Q: The target is an alphaproteobacterial thioesterase: MKNDPRRRELANYHWSAAMETRFADMDVNGHLNNVAIARFFEETRIRFNWALFAGALEGRPRFLVGHVAVDYLAEGRYPAPVTMAYALAEIGRSSFRSAKAMFQDGRCIALCDTVLVHRGESGAAPLPEALRERLEPLLLKG

The starting design is an antibody Fv: VH: QVQLVQSGAEVKKPGASVKVSCKASGYTFTDHVLNWVRQAPGQGLEWMGEINPEDGGTYYDEKFQGRVTMTRDTSISTAYMELSRLRSDDTAVYYCARGIVSDKYKRQYWGQGTTVTVSS VL: DIQMTQSPSFLSASVGDRVTITCRASQSISDLVAWYQQKPEKAPKRLIYKASDLSSGVPSRFSGSGSGTEFTLTISSLQPEDFATYYCQQTLLLPYTFGQGTKLEIK

Computed backbone of the complex, before any changes:
């Protein structure tokens, strides 16, 4: 994550959203706390999944979060908003790994990877072909 | 035969709300997502949002977030689009449509359009 | 949001001409583009989906091509009934944005 300079450039991501920060997101030192940053990354995943899945896929595929990693690169602050960014790092047979980033005032302040595993009736199952086709154009640029 | 029949033209004042209906027939209403698209006079097509009639789930374009509400009544196979705090630039023809994205082998269907005029 | 930019905004051509309209996406969308024809006071009609697949009942003089960020709609031999406005639309991510349109006038 942090060793890949492509991850720190907003232009390399395929989806982004601005999100407002809250006073309650700060720690006692006046910076965005680590739990708040993790919540922003969770919100990012949910909004992106909505944008990708809502009208396009029948059957509403089910996923399990298999892994989450966060790199905290710089301190963020209230009240400035954050820009959240989303792309794919990797598409596997039964899973995919998201590449997410948080920006504030043009600076990348955190990175997050999340592995989502597709669930069938009997455990892990191959990604539906329709979903795979839609994920492919979302691989991180560069 | 699939049909989407919309409610009639509306004239509204700025600040009011409008609720356009779209009655579906000829198919199982809850099986297909409905989209709302508008077109201002002399302007292009503008996608507004969608509703899944099965569970009532919605997705709206950000520019309409907070002003638009899409609902449905499955007992009469009818979808609704309500736009609040109307402005003069909301004057447009409003369409409902089925089959925008997921229907590569099926025909796409559009309502006849509903003209909404917002004037003082 | 994914922006779709069409060119030209206006096109004037004669019956029998070959006409090309282009659409550029602000990011890669693979082949997830639809093309629409709209005649005055009518709802839009989808001509092409998945960049190149012809919708049912659409004449073979219409064709589409492209992948990634650049797409074209081609009319191989323009007919009088092809007077209309044409729109592209991306269908990868919500909101499913349209291009601004190309008005085709017959000389």
């Amino acid at each position: 994550m942090k060793n890949d300079p492509r991850r720190r450039e907003l232009a390399n991501y395929h989806w982004s959203a601005a999100m407002e920060t809250r006073f309650a997101d700060m720690d006692v030192n006046g910076h965005l706390n680590n739990v708040a940053i993790a919540r922003f990354f969770e919100e990012t995943r949910i909004r992106f999944n909505w944008a990708l899945f809502a009208g396009a896929l029948e059957g509403r595929p089910r996923f399990l979060v298999g892994h989450v990693a966060v790199d905290y690169l710089a301190e963020g602050r209230y009240p400035a908003p954050v820009t959240m960014a989303y792309a794919l790092a990797e598409i596997g047979r039964s899973s995919f790994r998201s590449a997410k980033a948080m920006f504030q005032d043009g600076r990348c302040i955190a990175l997050c990877d999340t592995v989502l595993v597709h669930r069938g009736e009997s455990g892990a199952a191959p990604l539906p072909e329709a979903l795979r086709e839609r994920l492919e154009p979302l691989l991180l640029k560069g | 035969q699939v049909q989407l029949v919309q409610s009639g033209a509306e004239v509204k004042k700025p600040g009011a709300s409008v609720k356009v209906s779209c009655k579906a027939s000829g198919y199982t209403f809850t099986d297909h997502v409905l989209n709302w698209v508008r077109q201002a006079p002399g302007q292009g097509l503008e996608w507004m949002g969608e509703i899944n009639p099965e569970d009532g789930g919605t997705y709206y374009d950000e520019k309409f977030q907070g002003r638009v509400t899409m609902t449905r009544d499955t007992s009469i196979s009818t979808a609704y689009m309500e736009l609040s705090r109307l402005r003069s630039d909301d004057t447009a023809v409003y369409y409902c449509a089925r089959g925008i994205v997921s229907d590569k082998y099926k025909r796409q269907y559009w309502g006849q359009g509903t003209t909404v005029t917002v004037s003082s | 949001d994914i922006q779709m930019t069409q060119s030209p905004s206006f096109l004037s051509a004669s019956v029998g001409d070959r006409v090309t309209i282009t659409c550029r996406a602000s990011q890669s969308i693979s082949d997830l583009v639809a093309w629409y024809q709209q005649k005055p006071e009518k709802a839009p009609k989808r001509l092409i989906y998945k960049a190149s697949d012809l919708s049912s009942g659409v004449p073979s003089r219409f064709s589409g091509s492209g992948s990634g960020t650049e797409f074209t709609l081609t009319i191989s031999s323009l007919q009088p009934e092809d007077f209309a406005t044409y729109y592209c639309q991306q269908t990868l991510l919500l909101p499913y944005t349209f291009g601004q349109g190309t008005k085709l006038e017959i000389k």

How does it sit?

A: Every structure and binding effect here is a computational judgment, not a measurement. Binder residues carry HC or LC for heavy or light chain, numbered sequentially along each; the others are the target's. LC Leu92, Leu93 and Leu94 lie against the helices bearing target Ala51 and Arg134, while the HC loops reach target Trp50, Gly55, Ala56 and Arg60.

Q: LC Ser30 rests against Pro137. Which way does affinity move with LC S30Y?

A: Sharply downward, by prediction. No reliable pose emerges; perhaps the ring lacks room.

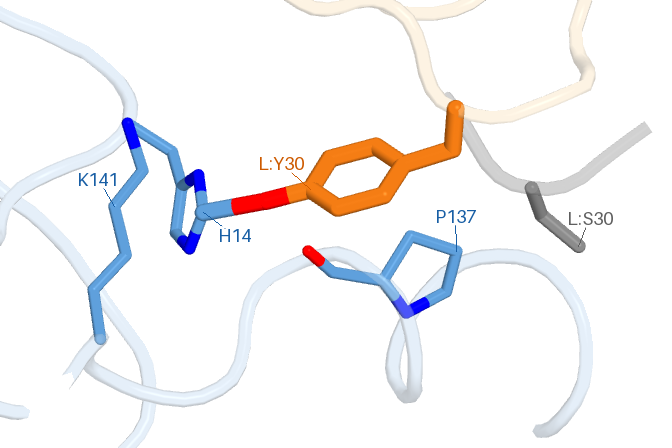
LC S30Y, old side chain gray and new orange, with target His14, Pro137 and Lys141 in blue. These views use one predicted model apiece and draw its polar contacts as dashes; the text goes by what most predictions agree on, which may be fewer bonds.

Q: LC Leu94 touches Ala51 and Ala54, hydrogen-bonding backbone to backbone with Ala51. Would LC L94W make a poorer binder?

A: Yes, a far poorer one is predicted. Its placement is uncertain, but tryptophan may be too bulky so near the helix.

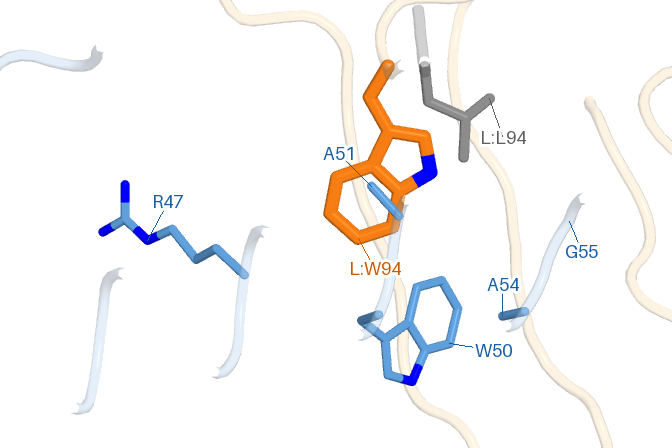
LC L94W with target Trp50, Ala51 and Ala54.

Q: HC Tyr59 leans on Trp50 and Ala51, and LC Gln27 touches His14 and hydrogen-bonds to its backbone. Is HC Y59L + LC Q27Y tighter, looser or the same?

A: Much looser, as modelled, with no settled pose. Losing either the aromatic packing or the hydrogen bond could be responsible.

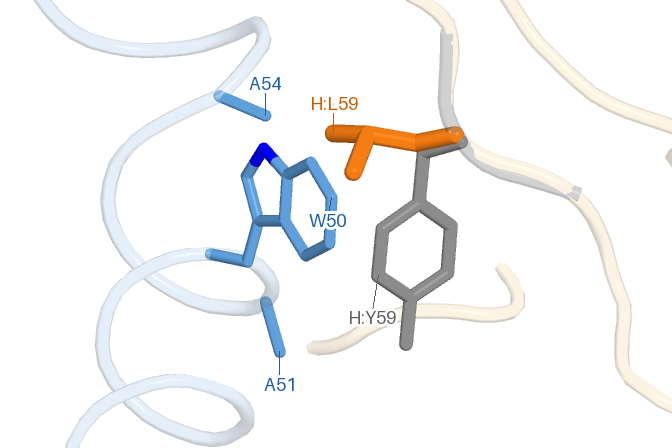
HC Y59L laid onto the baseline's pose, with target Trp50, Ala51 and Ala54.

Q: HC Asn52 grazes Arg60, and LC Leu94 sits on Ala51. Does HC N52Q + LC L94F give better affinity than the start, our baseline?

A: No, poorer predicted affinity, with no dependable pose. A ring may again crowd the helix, though either swap could be at fault.

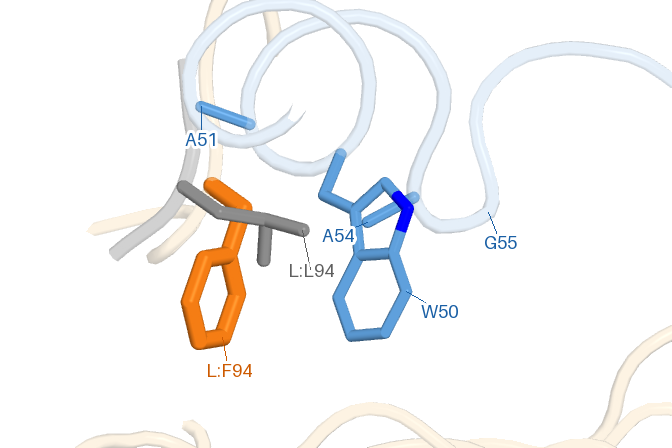
LC L94F with target Trp50, Ala51 and Ala54.

Q: HC Gln108 has no lasting target contact, and LC Leu32 lies against Arg134. With HC Q108D + LC L32F, does binding go down?

A: No, it is predicted to go up, and this becomes the baseline. LC Phe32 covers both Glu133 and Arg134, HC Tyr105 gains a hydrogen bond to Glu58, and HC Asp108 stays unengaged. The broader ring plausibly helps, but the swaps come together.

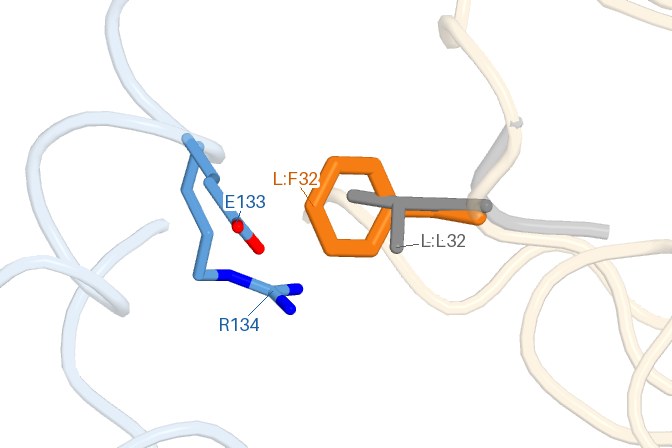
LC L32F with target Glu133 and Arg134.

Q: HC Asp55, salt-bridged to Arg60 at the start, now only brushes it. Does the HC D55S design hold on more tightly?

A: Seemingly not; its modelled grip stays similar, and the baseline stands. Serine drops a contact that was probably already marginal.

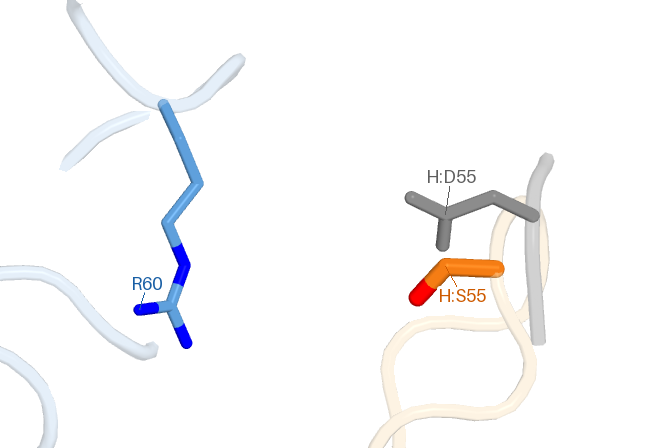
HC D55S with target Arg60.

Q: HC Val33 touches Gly55. Where does affinity go with HC V33Y?

A: Upward, by prediction, so the swap is kept. HC Tyr33 reaches Glu58 as well as Gly55, while HC Ser102 meets Glu58 and LC Tyr96 meets Ala56. The larger side chain seems to fill space beside this glycine-rich stretch.

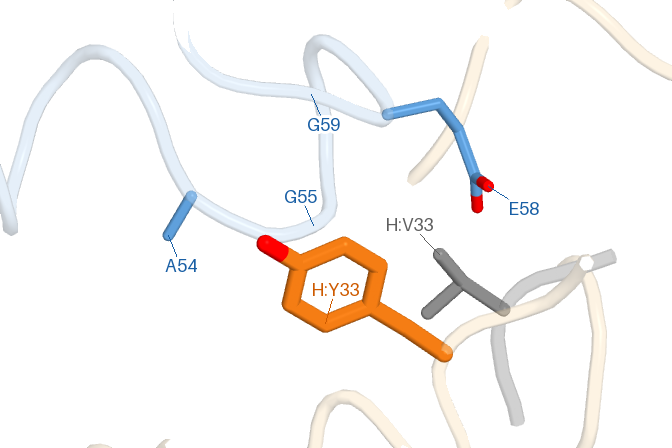
HC V33Y with target Ala54, Gly55, Glu58 and Gly59.

Q: LC Leu92 touches Arg134 and Pro137, its backbone hydrogen-bonding to Arg134. LC Tyr96 touches Ala56 and hydrogen-bonds to its backbone. Suppose LC L92Q + LC Y96D were present. Would the binder be poorer?

A: Yes, it is expected to be far poorer. No trustworthy pose results; polar side chains probably suit this largely nonpolar patch badly.

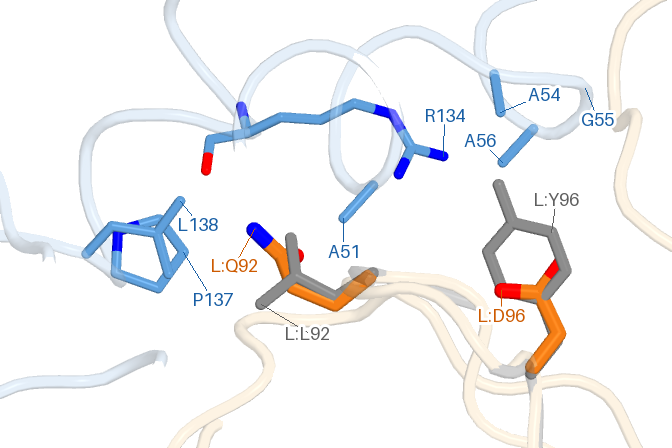
LC L92Q + LC Y96D laid onto the baseline's pose, with target Ala56, Arg134 and Pro137.

Q: And LC Y96M alone, replacing that same partner of Ala56: tighter, looser or the same?

A: About the same, as computed, so the baseline stays. Methionine makes no stable contact, HC Tyr33 and HC Ser102 leave Glu58, and HC Tyr59 leaves Ala54. Those contacts appear dispensable.

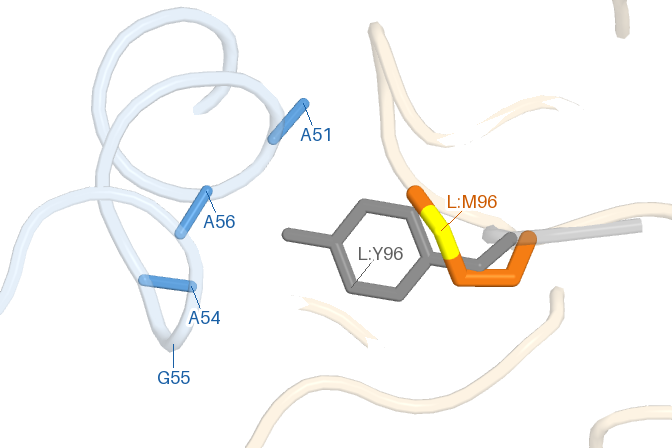
LC Y96M with target Ala51, Gly55 and Ala56.

Q: HC Asn52, HC Asp108 and LC Asp31 have no consistent target partners. Does HC N52D + HC D108Q + LC D31K give better affinity than the baseline?

A: Yes, far better predicted affinity, and all three carry forward. HC Asp52 forms a salt bridge with Arg60 and touches Trp50, while LC Lys31 pairs with Glu133. The pose shifts: HC Tyr33 moves from Glu58 to Trp50, HC Glu50 transfers its hydrogen bond from Gly55 to Trp50, the HC Thr30 backbone bonds to Arg60, and HC Tyr59 releases Ala54. Matching charges on both sides of the site is the likely reason, though no swap is isolated.

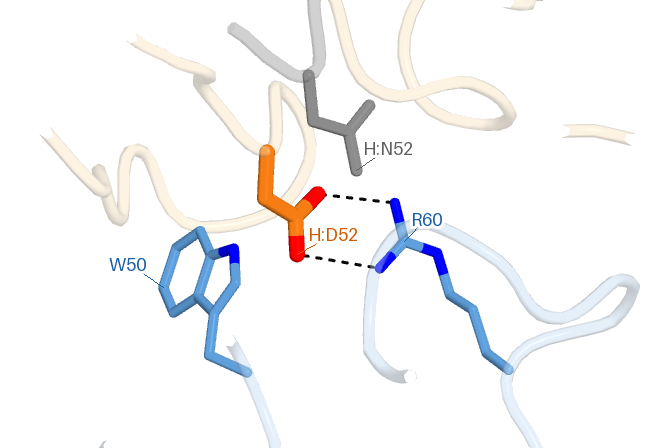
HC N52D with target Trp50 and Arg60.

Q: HC Tyr33 now lies on Trp50, Ala54 and Gly55, and HC Lys104 on Glu58. If I introduce HC Y33F + HC K104R, does binding drop?

A: No, it is predicted to hold steady, leaving the baseline unchanged. HC Phe33 keeps those partners, while HC Arg104 lets go of Glu58, apparently at little cost.

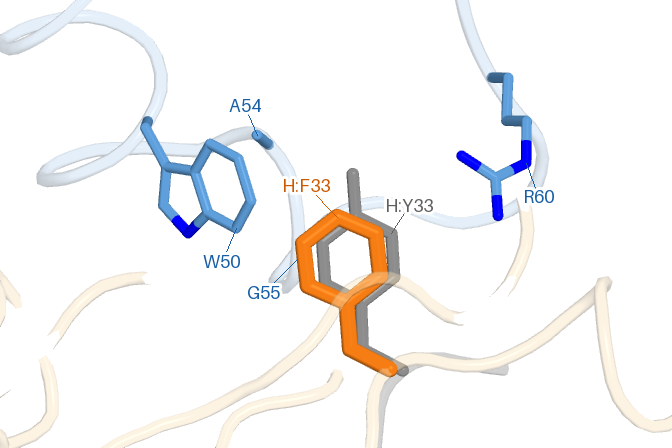
HC Y33F with target Trp50, Ala54 and Gly55.

Q: LC Ser30 touches Pro137, and LC Lys31 pairs with Glu133. Does LC S30F + LC K31H hold on more tightly?

A: Seemingly not; its computed grip loosens greatly. LC Phe30 still meets Pro137, but LC His31 hardly reaches Glu133. HC Tyr33 and HC Asp52 lose Trp50, and LC Leu92 loses Leu52. Both the broken salt bridge and the added bulk may contribute.

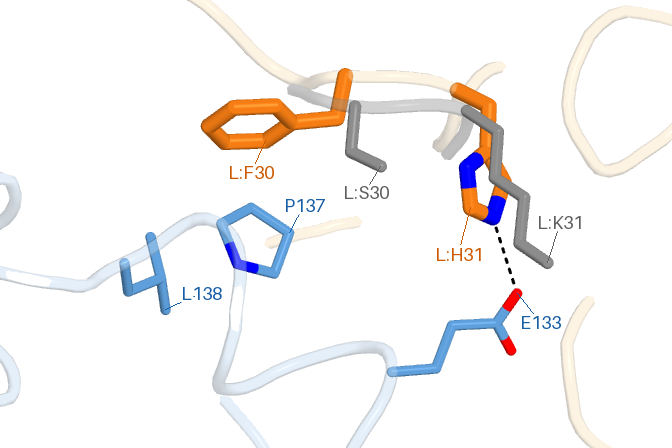
LC S30F + LC K31H with target Glu133, Pro137 and Leu138.

Q: LC Phe32 covers Glu133 and Arg134, and LC Leu93 nestles among Phe48, Ala51 and Leu52. Which direction does affinity take with LC F32Y + LC L93D?

A: Steeply downward, by prediction, without a reliable pose. Burying a charge among hydrophobic residues is the likelier cause, though the added hydroxyl cannot be excluded.

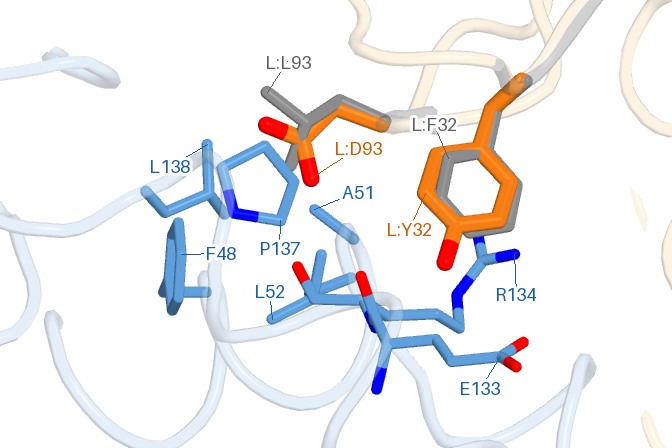
LC F32Y + LC L93D laid onto the baseline's pose, with target Phe48, Leu52, Glu133 and Arg134.

Q: Would HC Y33F by itself, at the ring lying on Trp50, Ala54 and Gly55, make a poorer binder?

A: No, it is modelled as about equally good, and the baseline keeps tyrosine. The same contacts persist, suggesting that the ring matters more than its hydroxyl.

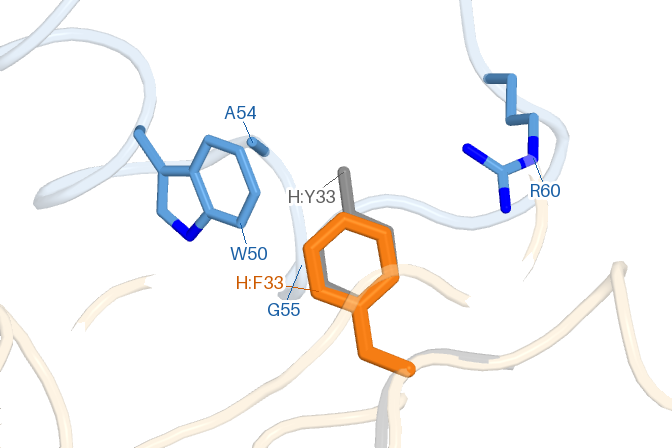
HC Y33F with target Trp50, Gly55 and Arg60.

Q: LC Ser30 meets Pro137, and LC Leu94 now touches Trp50 and Ala51, keeping its backbone bond. What is the verdict on LC S30P + LC L94N?

A: Much looser predicted binding. LC Pro30 retains Pro137, LC Asn94 retains Ala51 and hydrogen-bonds to the Trp50 backbone, and LC Tyr96 bonds to the Ala54 backbone. However, HC Tyr33, HC Glu50 and HC Asp52 all lose Trp50. The new bonds seemingly cannot repay that loss, and proline may also strain its loop.

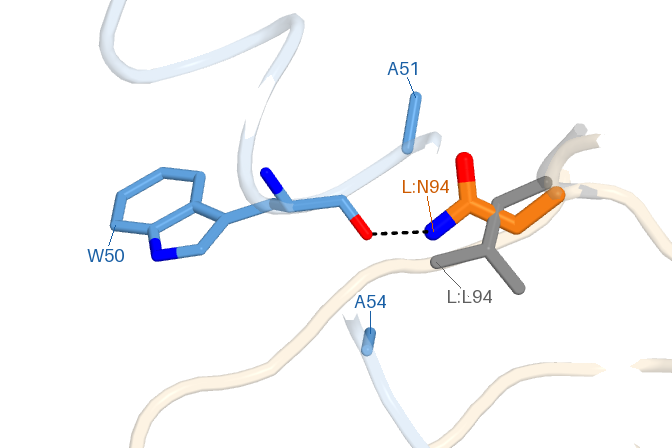
LC L94N with target Trp50, Ala51 and Ala54.

Q: HC Gln108 has no regular partner, and LC Tyr96 now only skims Ala51 and Arg134. Does HC Q108N + LC Y96W improve on the baseline's affinity?

A: No, poorer affinity is expected. HC Asn108 stays unengaged and LC Trp96 reaches Ala56, but the same HC residues lose Trp50. The larger ring may nudge the heavy chain out of place.

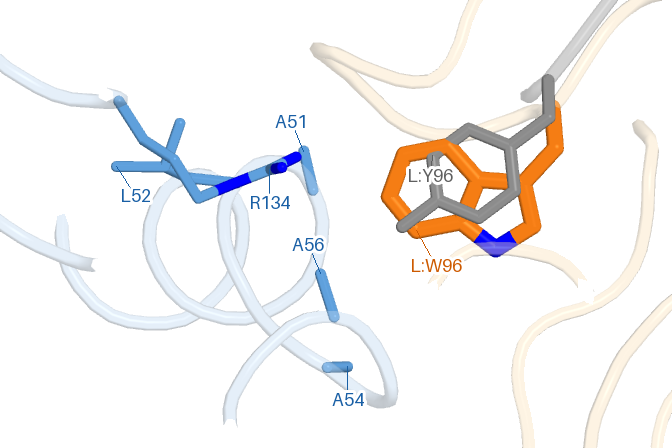
LC Y96W with target Ala51, Ala56 and Arg134.

Q: Which design comes out best overall?

A: The one carrying HC V33Y + HC N52D + LC D31K + LC L32F, with HC Gln108 restored. It has a confidently modelled interface and is predicted to bind far better than the start: VH: QVQLVQSGAEVKKPGASVKVSCKASGYTFTDHYLNWVRQAPGQGLEWMGEIDPEDGGTYYDEKFQGRVTMTRDTSISTAYMELSRLRSDDTAVYYCARGIVSDKYKRQYWGQGTTVTVSS VL: DIQMTQSPSFLSASVGDRVTITCRASQSISKFVAWYQQKPEKAPKRLIYKASDLSSGVPSRFSGSGSGTEFTLTISSLQPEDFATYYCQQTLLLPYTFGQGTKLEIK

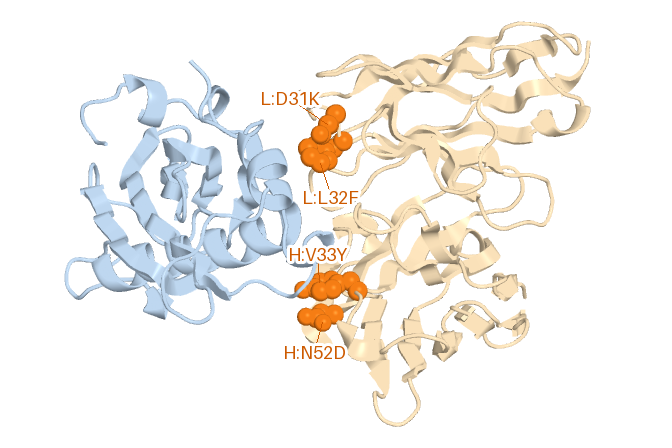
The whole final complex, target pale blue and binder pale orange, with side chains that differ from the start as orange spheres.

Q: What does this target want from a binder?

A: The predictions favor a hydrophobic center flanked by matched charges. Leucines at LC 92 to 94 cover target Phe48, Trp50, Ala51, Leu52 and Pro137, with backbone hydrogen bonds to Ala51 and Arg134. Aromatic rings suit HC 33, against Trp50 and Gly55, and probably LC 32, over Glu133 and Arg134. An acid at HC 52 faces Arg60, and a base at LC 31 faces Glu133. HC 55 and HC 104 appear more forgiving.

The predictions disfavor large rings at LC 30 and LC 94. From combined swaps, they also argue against polar replacements for the central leucines, and against changes that pull the heavy chain off Trp50.